# Interface edits in a nanobody designed against a Cohnella DUF1934 protein

Target, a DUF1934 domain-containing protein from Cohnella: MQEQQGNSSKASVRIMLDSTADGEKLSRTMNGEWYYRNNGIYVKYTEVDEGNSVRTLVSWKDGALKVTRRGDAESEQTFALGSRLPGYYSNGQVRLNLDTETTLLRVVADTLPGMDEASDPQPALPLLLEWHYTLWSAEEPAGTFIVRLYAERCEDEAASEAETNQGGTQS

Starting nanobody, numbered sequentially along the chain: QVQLQESGGGLVQAGGSLRLSCAASGSISGVLLVTWYRQAPGKQREWVATMDIFGKIAYASSVEGRFTLSRDNAKNTVYLQMNSLKPEDTAVYYCNLSKFPGHYWGQGTQVTVSS

In silico complex, binder last:
């Protein structure tokens, strides 16, 4: 079910996030929100770990992927294929300027059936975002990274919202 | 997957010293920040000190001049030298390695400073 709110769409999603940093793998699953507006795809989620909370927004618009983090860690990184772009990372006490050089950037999404033949197709769920990058600290490479974000519609949007309100935190 | 182990905590009289260690057991390539935090009972976790990837160090005002953060790259170990300890320094001390997109935490080491 898709809610019409002006020129936007949104859904509750289950997110699987896989990352590899110089061969070391980390996988996480969480619930979040997907939405589409102004020709951009946005995925928003919160990670809670040992008393830390970090809210993440991943966006895809105009051929670039942007990851913004807020809370107990703050960062902004922009990824565009074949480009080295500035960014930063901060723990709230120290701010570090870091560049991302993107070597692969891939977006795979089902397109909504043409609701309006004169309009561009809107991307839909499930969504796969994949990006590969080198992190630069000043003039030295600081590692290579592979990130895959897979988002799929929750089976029941009302149940998904209720699940995010469950008191059962697994640590 | 990196695991962190803090050690070196214990009971010490006010004015004394302790050296905490944080040993990493795996690859830490791309670590951006190395941070010590502490948490006293009933209080929120408090930032103590951070070393960035360039080796620059910042300290919380409450510990500056008394604590020294250092690292041994050959051993993948970070140290927190704590001098002139006060009862207010009593807490569980945690090591954190920050690397986008994730964090790595140790289980903590107890420091107790008696008067």
């Amino acid at each position: 079910m898709q809610e019409q709110q002006g020129n936007s769409s949104k859904a509750s999603v289950r997110i699987m996030l896989d990352s590899t940093a110089d061969g070391e793998k980390l996988s996480r699953t969480m619930n979040g929100e997907w939405y589409y507006r102004n020709n951009g795809i946005y995925v928003k989620y919160t990670e809670v770990d040992e008393g830390n909370s970090v809210r993440t927004l991943v966006s895809w618009k105009d051929g670039a992927l942007k990851v913004t983090r807020r809370g107990d860690a703050e960062s902004e990184q922009t990824f565009a294929l074949g480009s080295r772009l500035p960014g930063y990372y901060s723990n709230g006490q120290v701010r570090l300027n870091l560049d991302t050089e993107t070597t692969l950037l891939r977006v795979v999404a089902d397109t909504l059936p043409g609701m309006d033949e004169a309009s561009d197709p809107q991307p839909a769920l499930p969504l796969l975002l994949e990006w590969h990058y080198t992190l630069w600290s000043a003039e030295e490479p600081a590692g290579t990274f592979i990130v895959r974000l897979y988002a799929e519609r929750c089976e029941d949007e009302a149940a998904s919202e209720a699940e995010t309100n469950q008191g059962g935190t697994q640590s | 997957q990196v695991q962190l182990q803090e050690s070196g905590g214990g009971l010490v009289q006010a004015g004394g010293s302790l050296r905490l260690s944080c040993a990493a057991s795996g690859s830490i390539s791309g670590v951006l920040l190395v941070t010590w935090y502490r948490q006293a009972p009933g209080k929120q976790r408090e930032w103590v000190a951070t070393m960035d990837i360039f080796g620059k160090i910042a300290y919380a005002s409450s510990v500056e001049g008394r604590f020294t953060l250092s690292r041994d790259n050959a051993k993948n170990t970070v140290y927190l030298q704590m001098n002139s300890l006060k009862p207010e320094d009593t807490a569980v001390y945690y090591c954190n390695l920050s690397k986008f997109p994730g964090h790595y935490w140790g289980q903590g080491t107890q420091v107790t400073v008696s008067s």

All structures and effects were computed rather than measured, each effect reflecting how a structure prediction rated the interface.

## Ser29Gly/Thr50Ile

The Ser29Gly/Thr50Ile mutant was predicted to bind worse than the starting nanobody, which remained the working design. In CDR1, Gly29 gave up the serine's hydrogen bond to target Asp22. In CDR2, Ile50 still lay against target Val94 but had no hydroxyl to bond with target Asn91. The pose shifted, and binder Thr35 also lost its bond to Asn91. These polar losses probably mattered, although the edits were not separated.

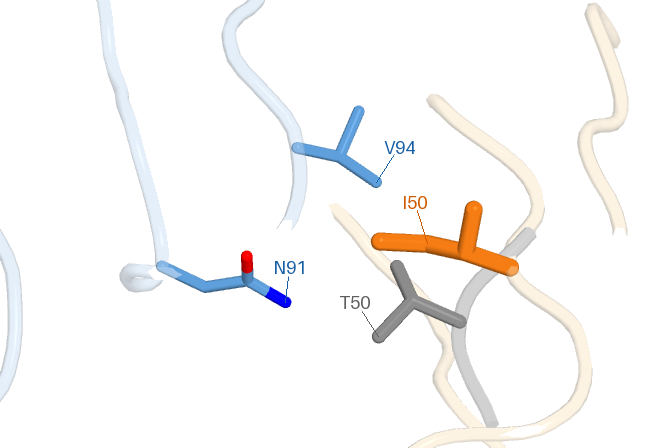
Thr50Ile beside target Asn91 and Val94, with the old side chain in gray, the new one in orange and target residues in blue. Dashes in these pictures mark polar contacts in a single prediction; the description keeps to bonds found in a majority of the models.

## Thr50Ser/Ile53Met

Predicted binding was essentially unchanged by Thr50Ser/Ile53Met, and the pair was not kept. Ser50 preserved both the hydrogen bond to target Asn91 and the contact with target Val94, suggesting that threonine's hydroxyl mattered more than its methyl group. Further along CDR2, Met53 settled against target Ala142, which isoleucine had only grazed, with no net benefit.

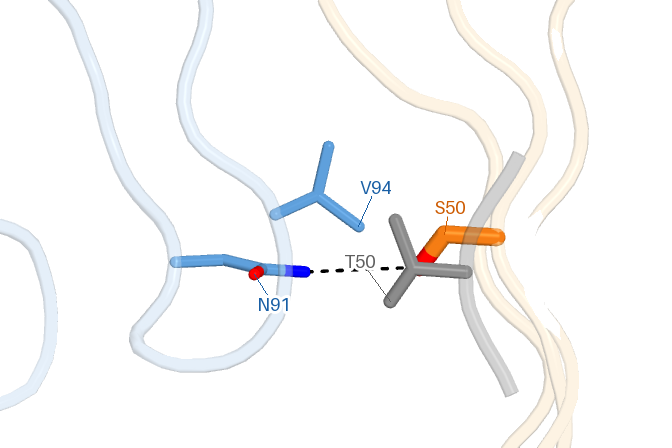
Thr50Ser with target Asn91 and Val94.

## Gly30Val/Leu32Val/Phe54Tyr

With Gly30Val/Leu32Val/Phe54Tyr, predicted binding was weaker. In CDR1, Val30 added packing against target Ala21, Asp22 and Phe145, while the shorter Val32 kept target Tyr89 and Leu98 but no longer reached Leu96. In CDR2, Tyr54 also left Leu96 and hydrogen-bonded to the target backbone at Glu140 and Pro141. The new contacts may not have made up for poorer coverage of that hydrophobic leucine.

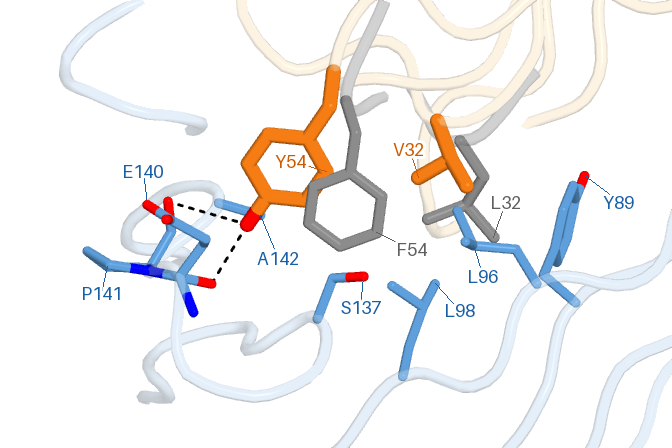
Phe54Tyr and Leu32Val near target Tyr89, Leu96, Leu98 and Glu140, with the old binder laid onto the new pose.

## Ser29His/Asp52Phe/His103Ile

Ser29His/Asp52Phe/His103Ile gave weaker predicted binding and was set aside. His29 retained the hydrogen bond to target Asp22, Phe52 touched target Val94 as well as Leu96, and Ile103 in CDR3 firmed up a marginal contact with target Ala73. Binder Phe54 lost target Leu96, perhaps crowded by the new ring, but the contacts offered no clear explanation.

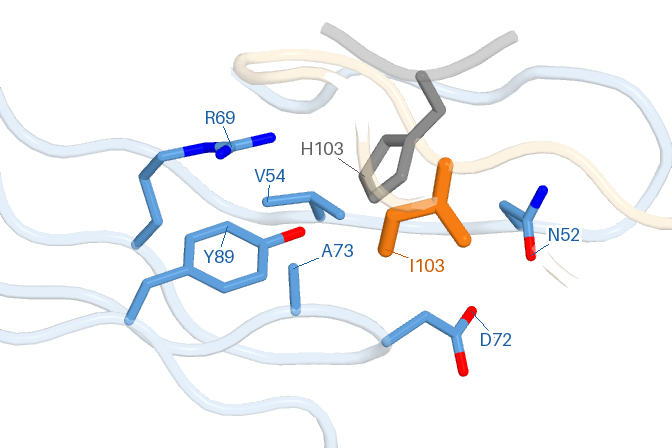
His103Ile among target Asn52, Asp72, Ala73 and Tyr89.

## Phe54Lys/Phe100Pro

The Phe54Lys/Phe100Pro mutant was predicted to bind better and became the working design. Phe54 had rested on target Leu96 and Ser137, whereas Lys54 only brushed Ser137 and Ala138. In CDR3, Phe100 had sat among target Arg69, Gln77, Tyr89 and Tyr133; Pro100 met target Phe145 instead, and binder Leu32 gained target Leu135. Contacts alone did not explain the gain. The large ring may have suited its partly polar surroundings poorly, or proline may have favored a useful loop shape, but neither edit was tested alone.

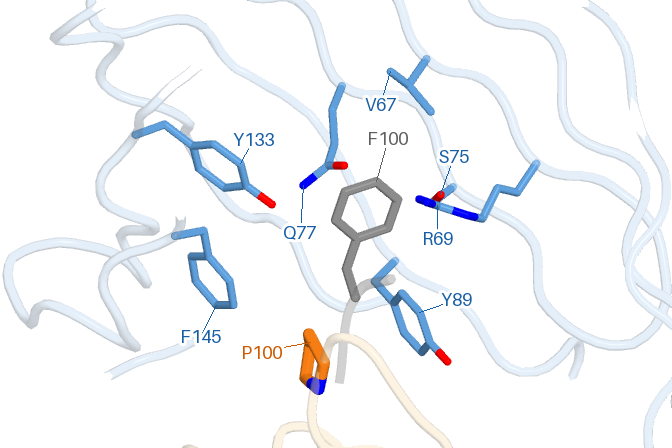
Phe100Pro with target Arg69, Gln77, Tyr89, Tyr133 and Phe145.

## Leu33Met/Gly102Asn

Leu33Met/Gly102Asn left predicted binding about the same and was not adopted. Met33 in CDR1 kept the leucine's contacts with target Tyr89 and Asn91 and extended to Val94. In CDR3, where glycine had lacked a steady partner, Asn102 hydrogen-bonded to target Ser19 and the Glu24 backbone and lay against Ala21 and Leu26. Binder Leu32 lost target Leu96, and the broader footprint brought no evident advantage.

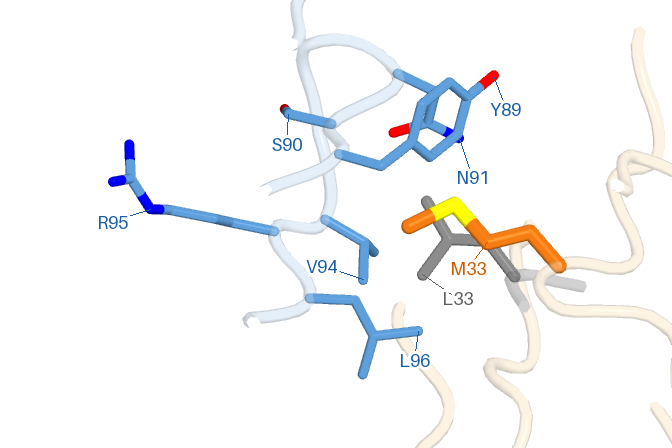
Leu33Met beside target Tyr89, Asn91, Val94 and Leu96.

## Leu33Ile/Thr35Ala/Ile53Thr

Predicted binding was far weaker for Leu33Ile/Thr35Ala/Ile53Thr. Ala35 in CDR1 could not form the threonine's hydrogen bond to target Asn91, and binder Thr50 lost its bond to the same residue. Ile33 picked up target Leu96, while binder Leu32 and the smaller Thr53 withdrew from it. Leaving the Asn91 amide without its hydroxyl partners was a plausible cause, since polar groups are costly to bury unpaired.

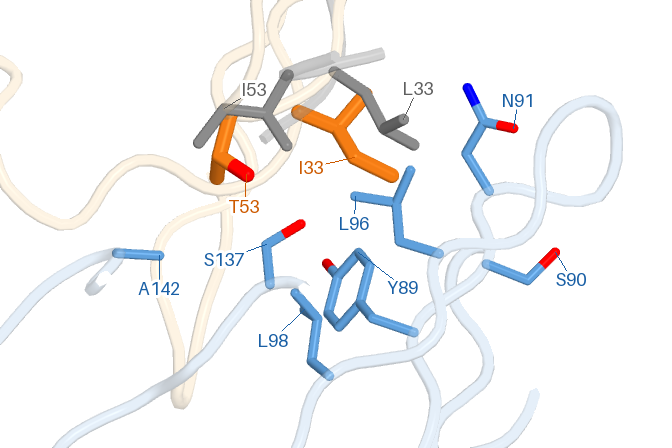
Leu33Ile and Ile53Thr near target Tyr89, Asn91, Leu96 and Ala142.

## Thr50Leu/Gly102Met

Thr50Leu/Gly102Met was predicted to bind much worse than the working design. Met102 added packing against target Ser19, Ala21 and Leu26. Leu50 kept target Val94 but, like isoleucine earlier, could not bond to target Asn91, and the bond from binder Thr35 again disappeared too. Binder Leu32 and Ile53 also lost target Leu96. The recurring pattern suggested that the two threonines engaged Asn91 as a unit.

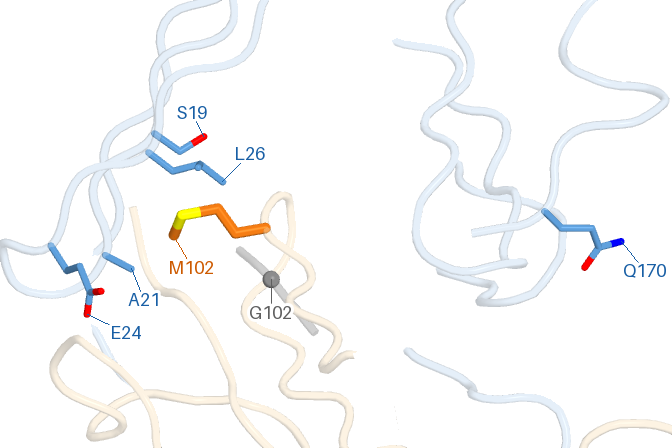
Gly102Met with target Ser19, Ala21, Glu24 and Leu26.

## Leu33Met/Asp52Ala/Pro101Asp

Stronger predicted binding followed Leu33Met/Asp52Ala/Pro101Asp, and all three edits were carried forward. Met33 added target Val94 and Leu96 to the leucine's contacts, although binder Leu32 lost target Leu96 and Leu135. Ala52 stayed against Leu96 while removing a charge from beside that nonpolar side chain. In CDR3, proline had simply rested on target Ser19; Asp101 hydrogen-bonded to it and, through its backbone, to target Arg28. Binder Lys54 also formed a salt bridge with target Glu140. Better chemical matching at both sites may have contributed.

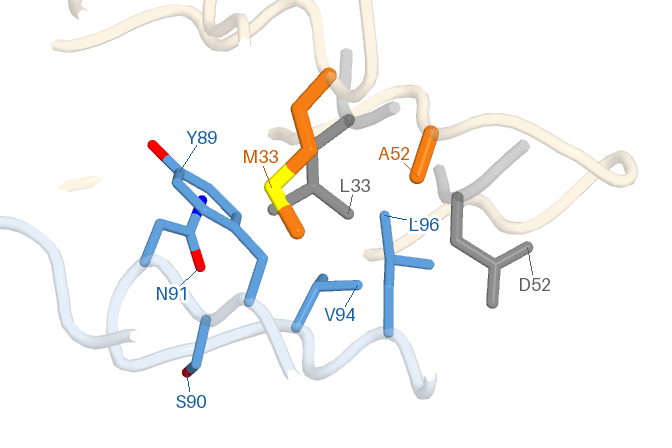
Leu33Met and Asp52Ala beside target Tyr89, Asn91, Val94 and Leu96.

## Ser29Tyr/Pro100Tyr

Ser29Tyr/Pro100Tyr made no appreciable difference to predicted binding and was not retained. Tyr29 spread beyond target Asp22 to Ala21, Gly143 and Phe145 and bonded to the target Thr144 backbone. Tyr100 kept target Phe145 and added Ser19 and Ala21, but lost the backbone hydrogen bond that Pro100 by then made to target Arg69. Gains and losses may have offset each other.

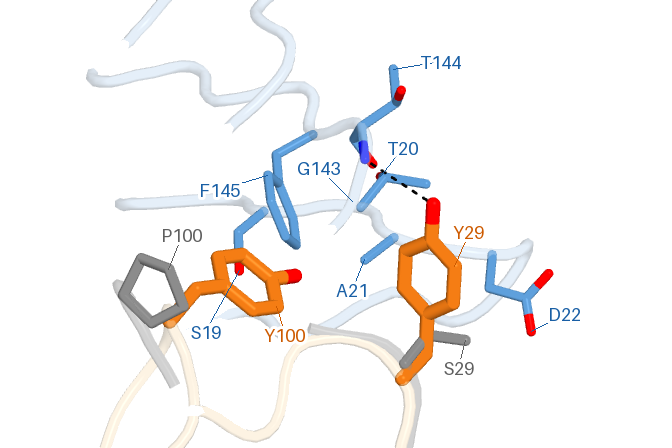
Pro100Tyr and Ser29Tyr near target Ser19, Ala21, Asp22 and Phe145.

## Leu32Ile/Pro100Glu/His103Gln

The Leu32Ile/Pro100Glu/His103Gln mutant was predicted to bind worse. Ile32 held target Tyr89 but lost Leu98. Glu100 traded target Phe145 for a salt bridge with Arg69 and a hydrogen bond to Tyr133, while Gln103 moved from target Ala73 and Tyr89 toward Asn52 and Asp72. The pose shifted, and the new polar contacts may not have repaid the lost hydrophobic packing.

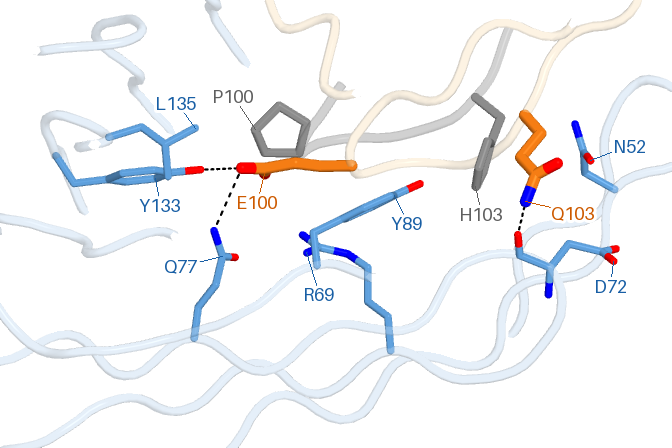
Pro100Glu and His103Gln with target Asn52, Arg69, Asp72, Tyr89 and Tyr133.

## Asp101Glu/Gly102Asn

With Asp101Glu/Gly102Asn, predicted binding was stronger, making this the working design. Glu101 gave up the hydrogen bond to target Ser19 but kept its backbone bond to target Arg28. Its longer side chain formed a salt bridge with target Arg69, bonded to Tyr133 and touched Val147. Asn102 lay against target Leu26, whereas glycine had made only glancing contacts. Binder Lys56 gained target Leu96, and binder Pro100 gained target Leu135. Pairing with Arg69 while keeping the proline's packing may have helped, though neither edit was isolated.

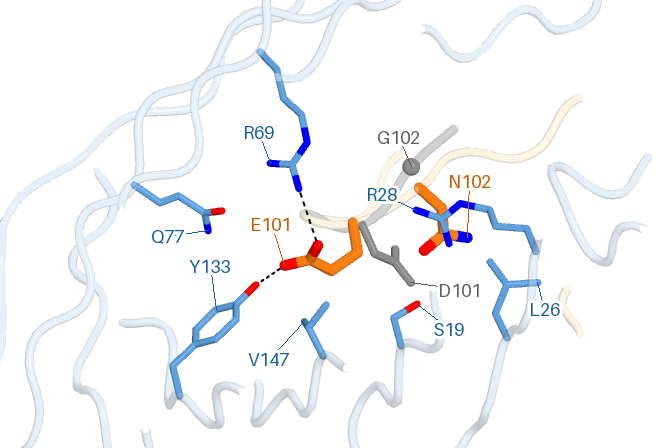
Asp101Glu and Gly102Asn among target Ser19, Leu26, Arg28, Arg69 and Tyr133.

## Ile53Leu/Glu101Asp

Predicted binding of Ile53Leu/Glu101Asp was comparable to that of the working design, which stayed in place. Leu53 met target Leu96 as isoleucine had. Asp101 regained the hydrogen bond to target Ser19 and kept the backbone bond to Arg28, but lost target Arg69, Tyr133 and Val147. This argued against glutamate's extra reach being the sole source of the preceding gain.

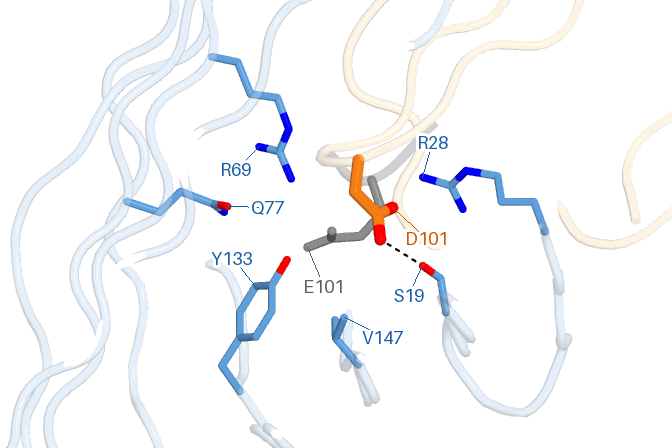
Glu101Asp beside target Ser19, Arg28, Arg69 and Tyr133.

## Ile28Leu/Ile53Leu/Glu101Asp

Ile28Leu/Ile53Leu/Glu101Asp was predicted to bind about as well as the working design and did not replace it. Binder position 28 in CDR1 had no stable target contact with either side chain, and Leu53 remained on target Leu96. Here Asp101 formed the salt bridge with target Arg69 instead of bonding to Ser19, while its backbone bond to target Arg28 persisted. Either acid therefore appeared acceptable.

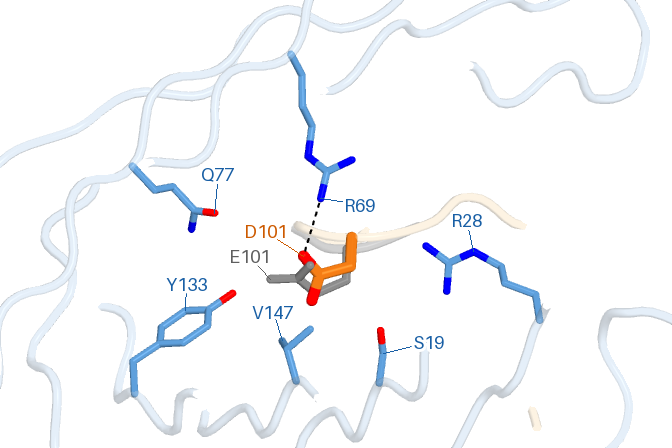
Glu101Asp with target Arg28, Arg69, Gln77 and Val147.

## Met33Tyr/Asn102Ala

Weaker predicted binding resulted from Met33Tyr/Asn102Ala. Tyr33 kept target Asn91, Val94 and Leu96 and bonded to the target backbone at Tyr89 and Val94, but neither it nor binder Ser98 packed against Tyr89 any longer. Ala102 only skimmed target Leu26, which asparagine had covered. Either the rigid ring or the shortened CDR3 side chain could have been responsible.

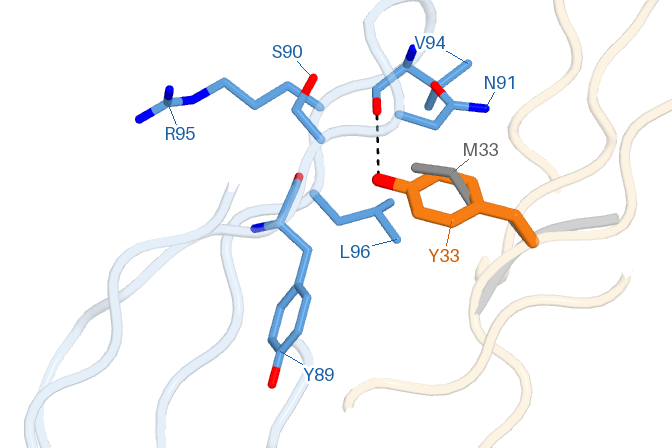
Met33Tyr near target Tyr89, Ser90, Asn91, Val94 and Leu96.

## Thr50Asn/Ala52Arg/Ile53Gln

For Thr50Asn/Ala52Arg/Ile53Gln, predicted binding was much weaker. The complex could not be modelled reliably, so no new contacts could be assigned. In the working design, Thr50 had bonded to target Asn91 and touched Val94, while binder Ala52 and Ile53 had covered target Leu96. Polar or charged replacements presumably suited this mostly hydrophobic patch poorly.

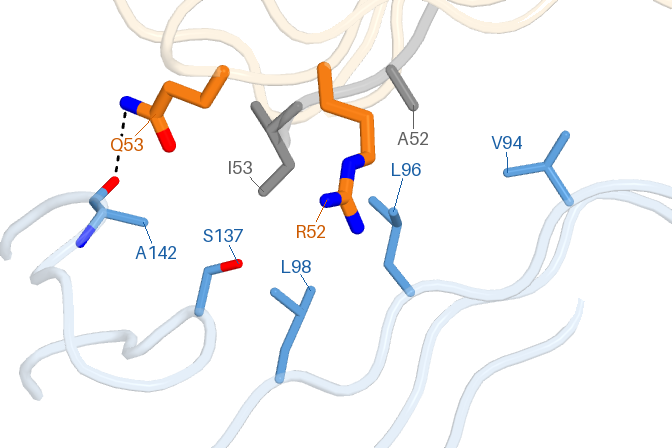
Ile53Gln and Ala52Arg with target Val94, Leu96, Leu98 and Ala142.

## Gly30Ala/Leu32Phe/Ile53Lys

The Gly30Ala/Leu32Phe/Ile53Lys mutant was predicted to bind far worse. Ala30, like glycine, hardly engaged the target. Phe32 kept target Leu98 but exchanged Tyr89 for Leu135 and Phe145, and Lys53 left target Leu96 for Ala142. Binder Ser29, Lys54 and Glu101 lost packing too, suggesting that added bulk or charge near the hydrophobic patch disturbed all three loops.

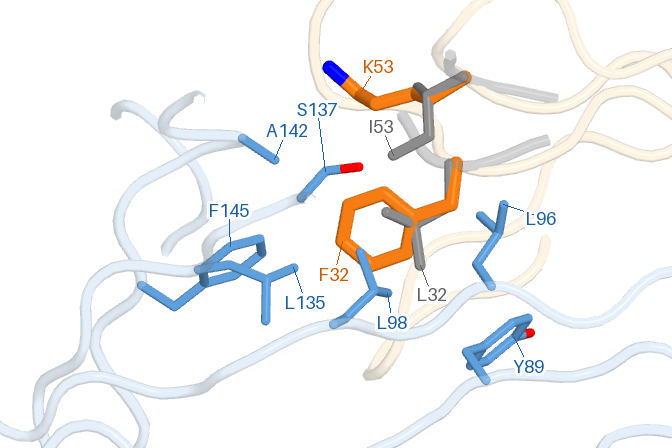
Leu32Phe and Ile53Lys among target Tyr89, Leu96, Leu98, Leu135, Ala142 and Phe145.

## The resulting design and what the predictions favor

The best design overall was the working design reached with Asp101Glu/Gly102Asn: QVQLQESGGGLVQAGGSLRLSCAASGSISGVLMVTWYRQAPGKQREWVATMAIKGKIAYASSVEGRFTLSRDNAKNTVYLQMNSLKPEDTAVYYCNLSKPENHYWGQGTQVTVSS

It differed from the start by Leu33Met/Asp52Ala/Phe54Lys/Phe100Pro/Pro101Glu/Gly102Asn and was predicted to bind far better, with a confidently modelled interface.

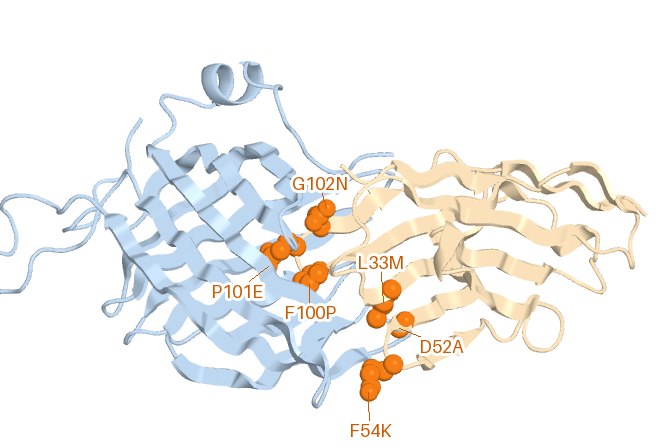
The whole final complex, with the target in pale blue, the binder in pale orange and side chains that differ from the start as orange spheres.

Because edits came in groups, the preferences at single positions remain inferences. Most consistently, the predictions favored small hydroxyl side chains facing target Asn91: threonine at binder position 35, and threonine or serine at 50. Over target Tyr89, Val94, Leu96 and Leu98, they favored an aliphatic binder surface of Leu32, Met33, Ala52 and isoleucine or leucine at 53. Lysine served at 54, beside target Ser137. In CDR3, they favored proline at 100 against target Phe145, with tyrosine tolerated, an acid at 101 near target Arg28 and Arg69, and asparagine at 102 against target Leu26.

The predictions disfavored mutants that removed the hydroxyl at binder position 35 or 50, replaced Leu32, put an aromatic ring at 33 or 52, or placed long polar or basic side chains at 52 and 53. Extra contacts at the rim did not improve predicted binding when the bonds to target Asn91 or the neighboring hydrophobic packing were given up.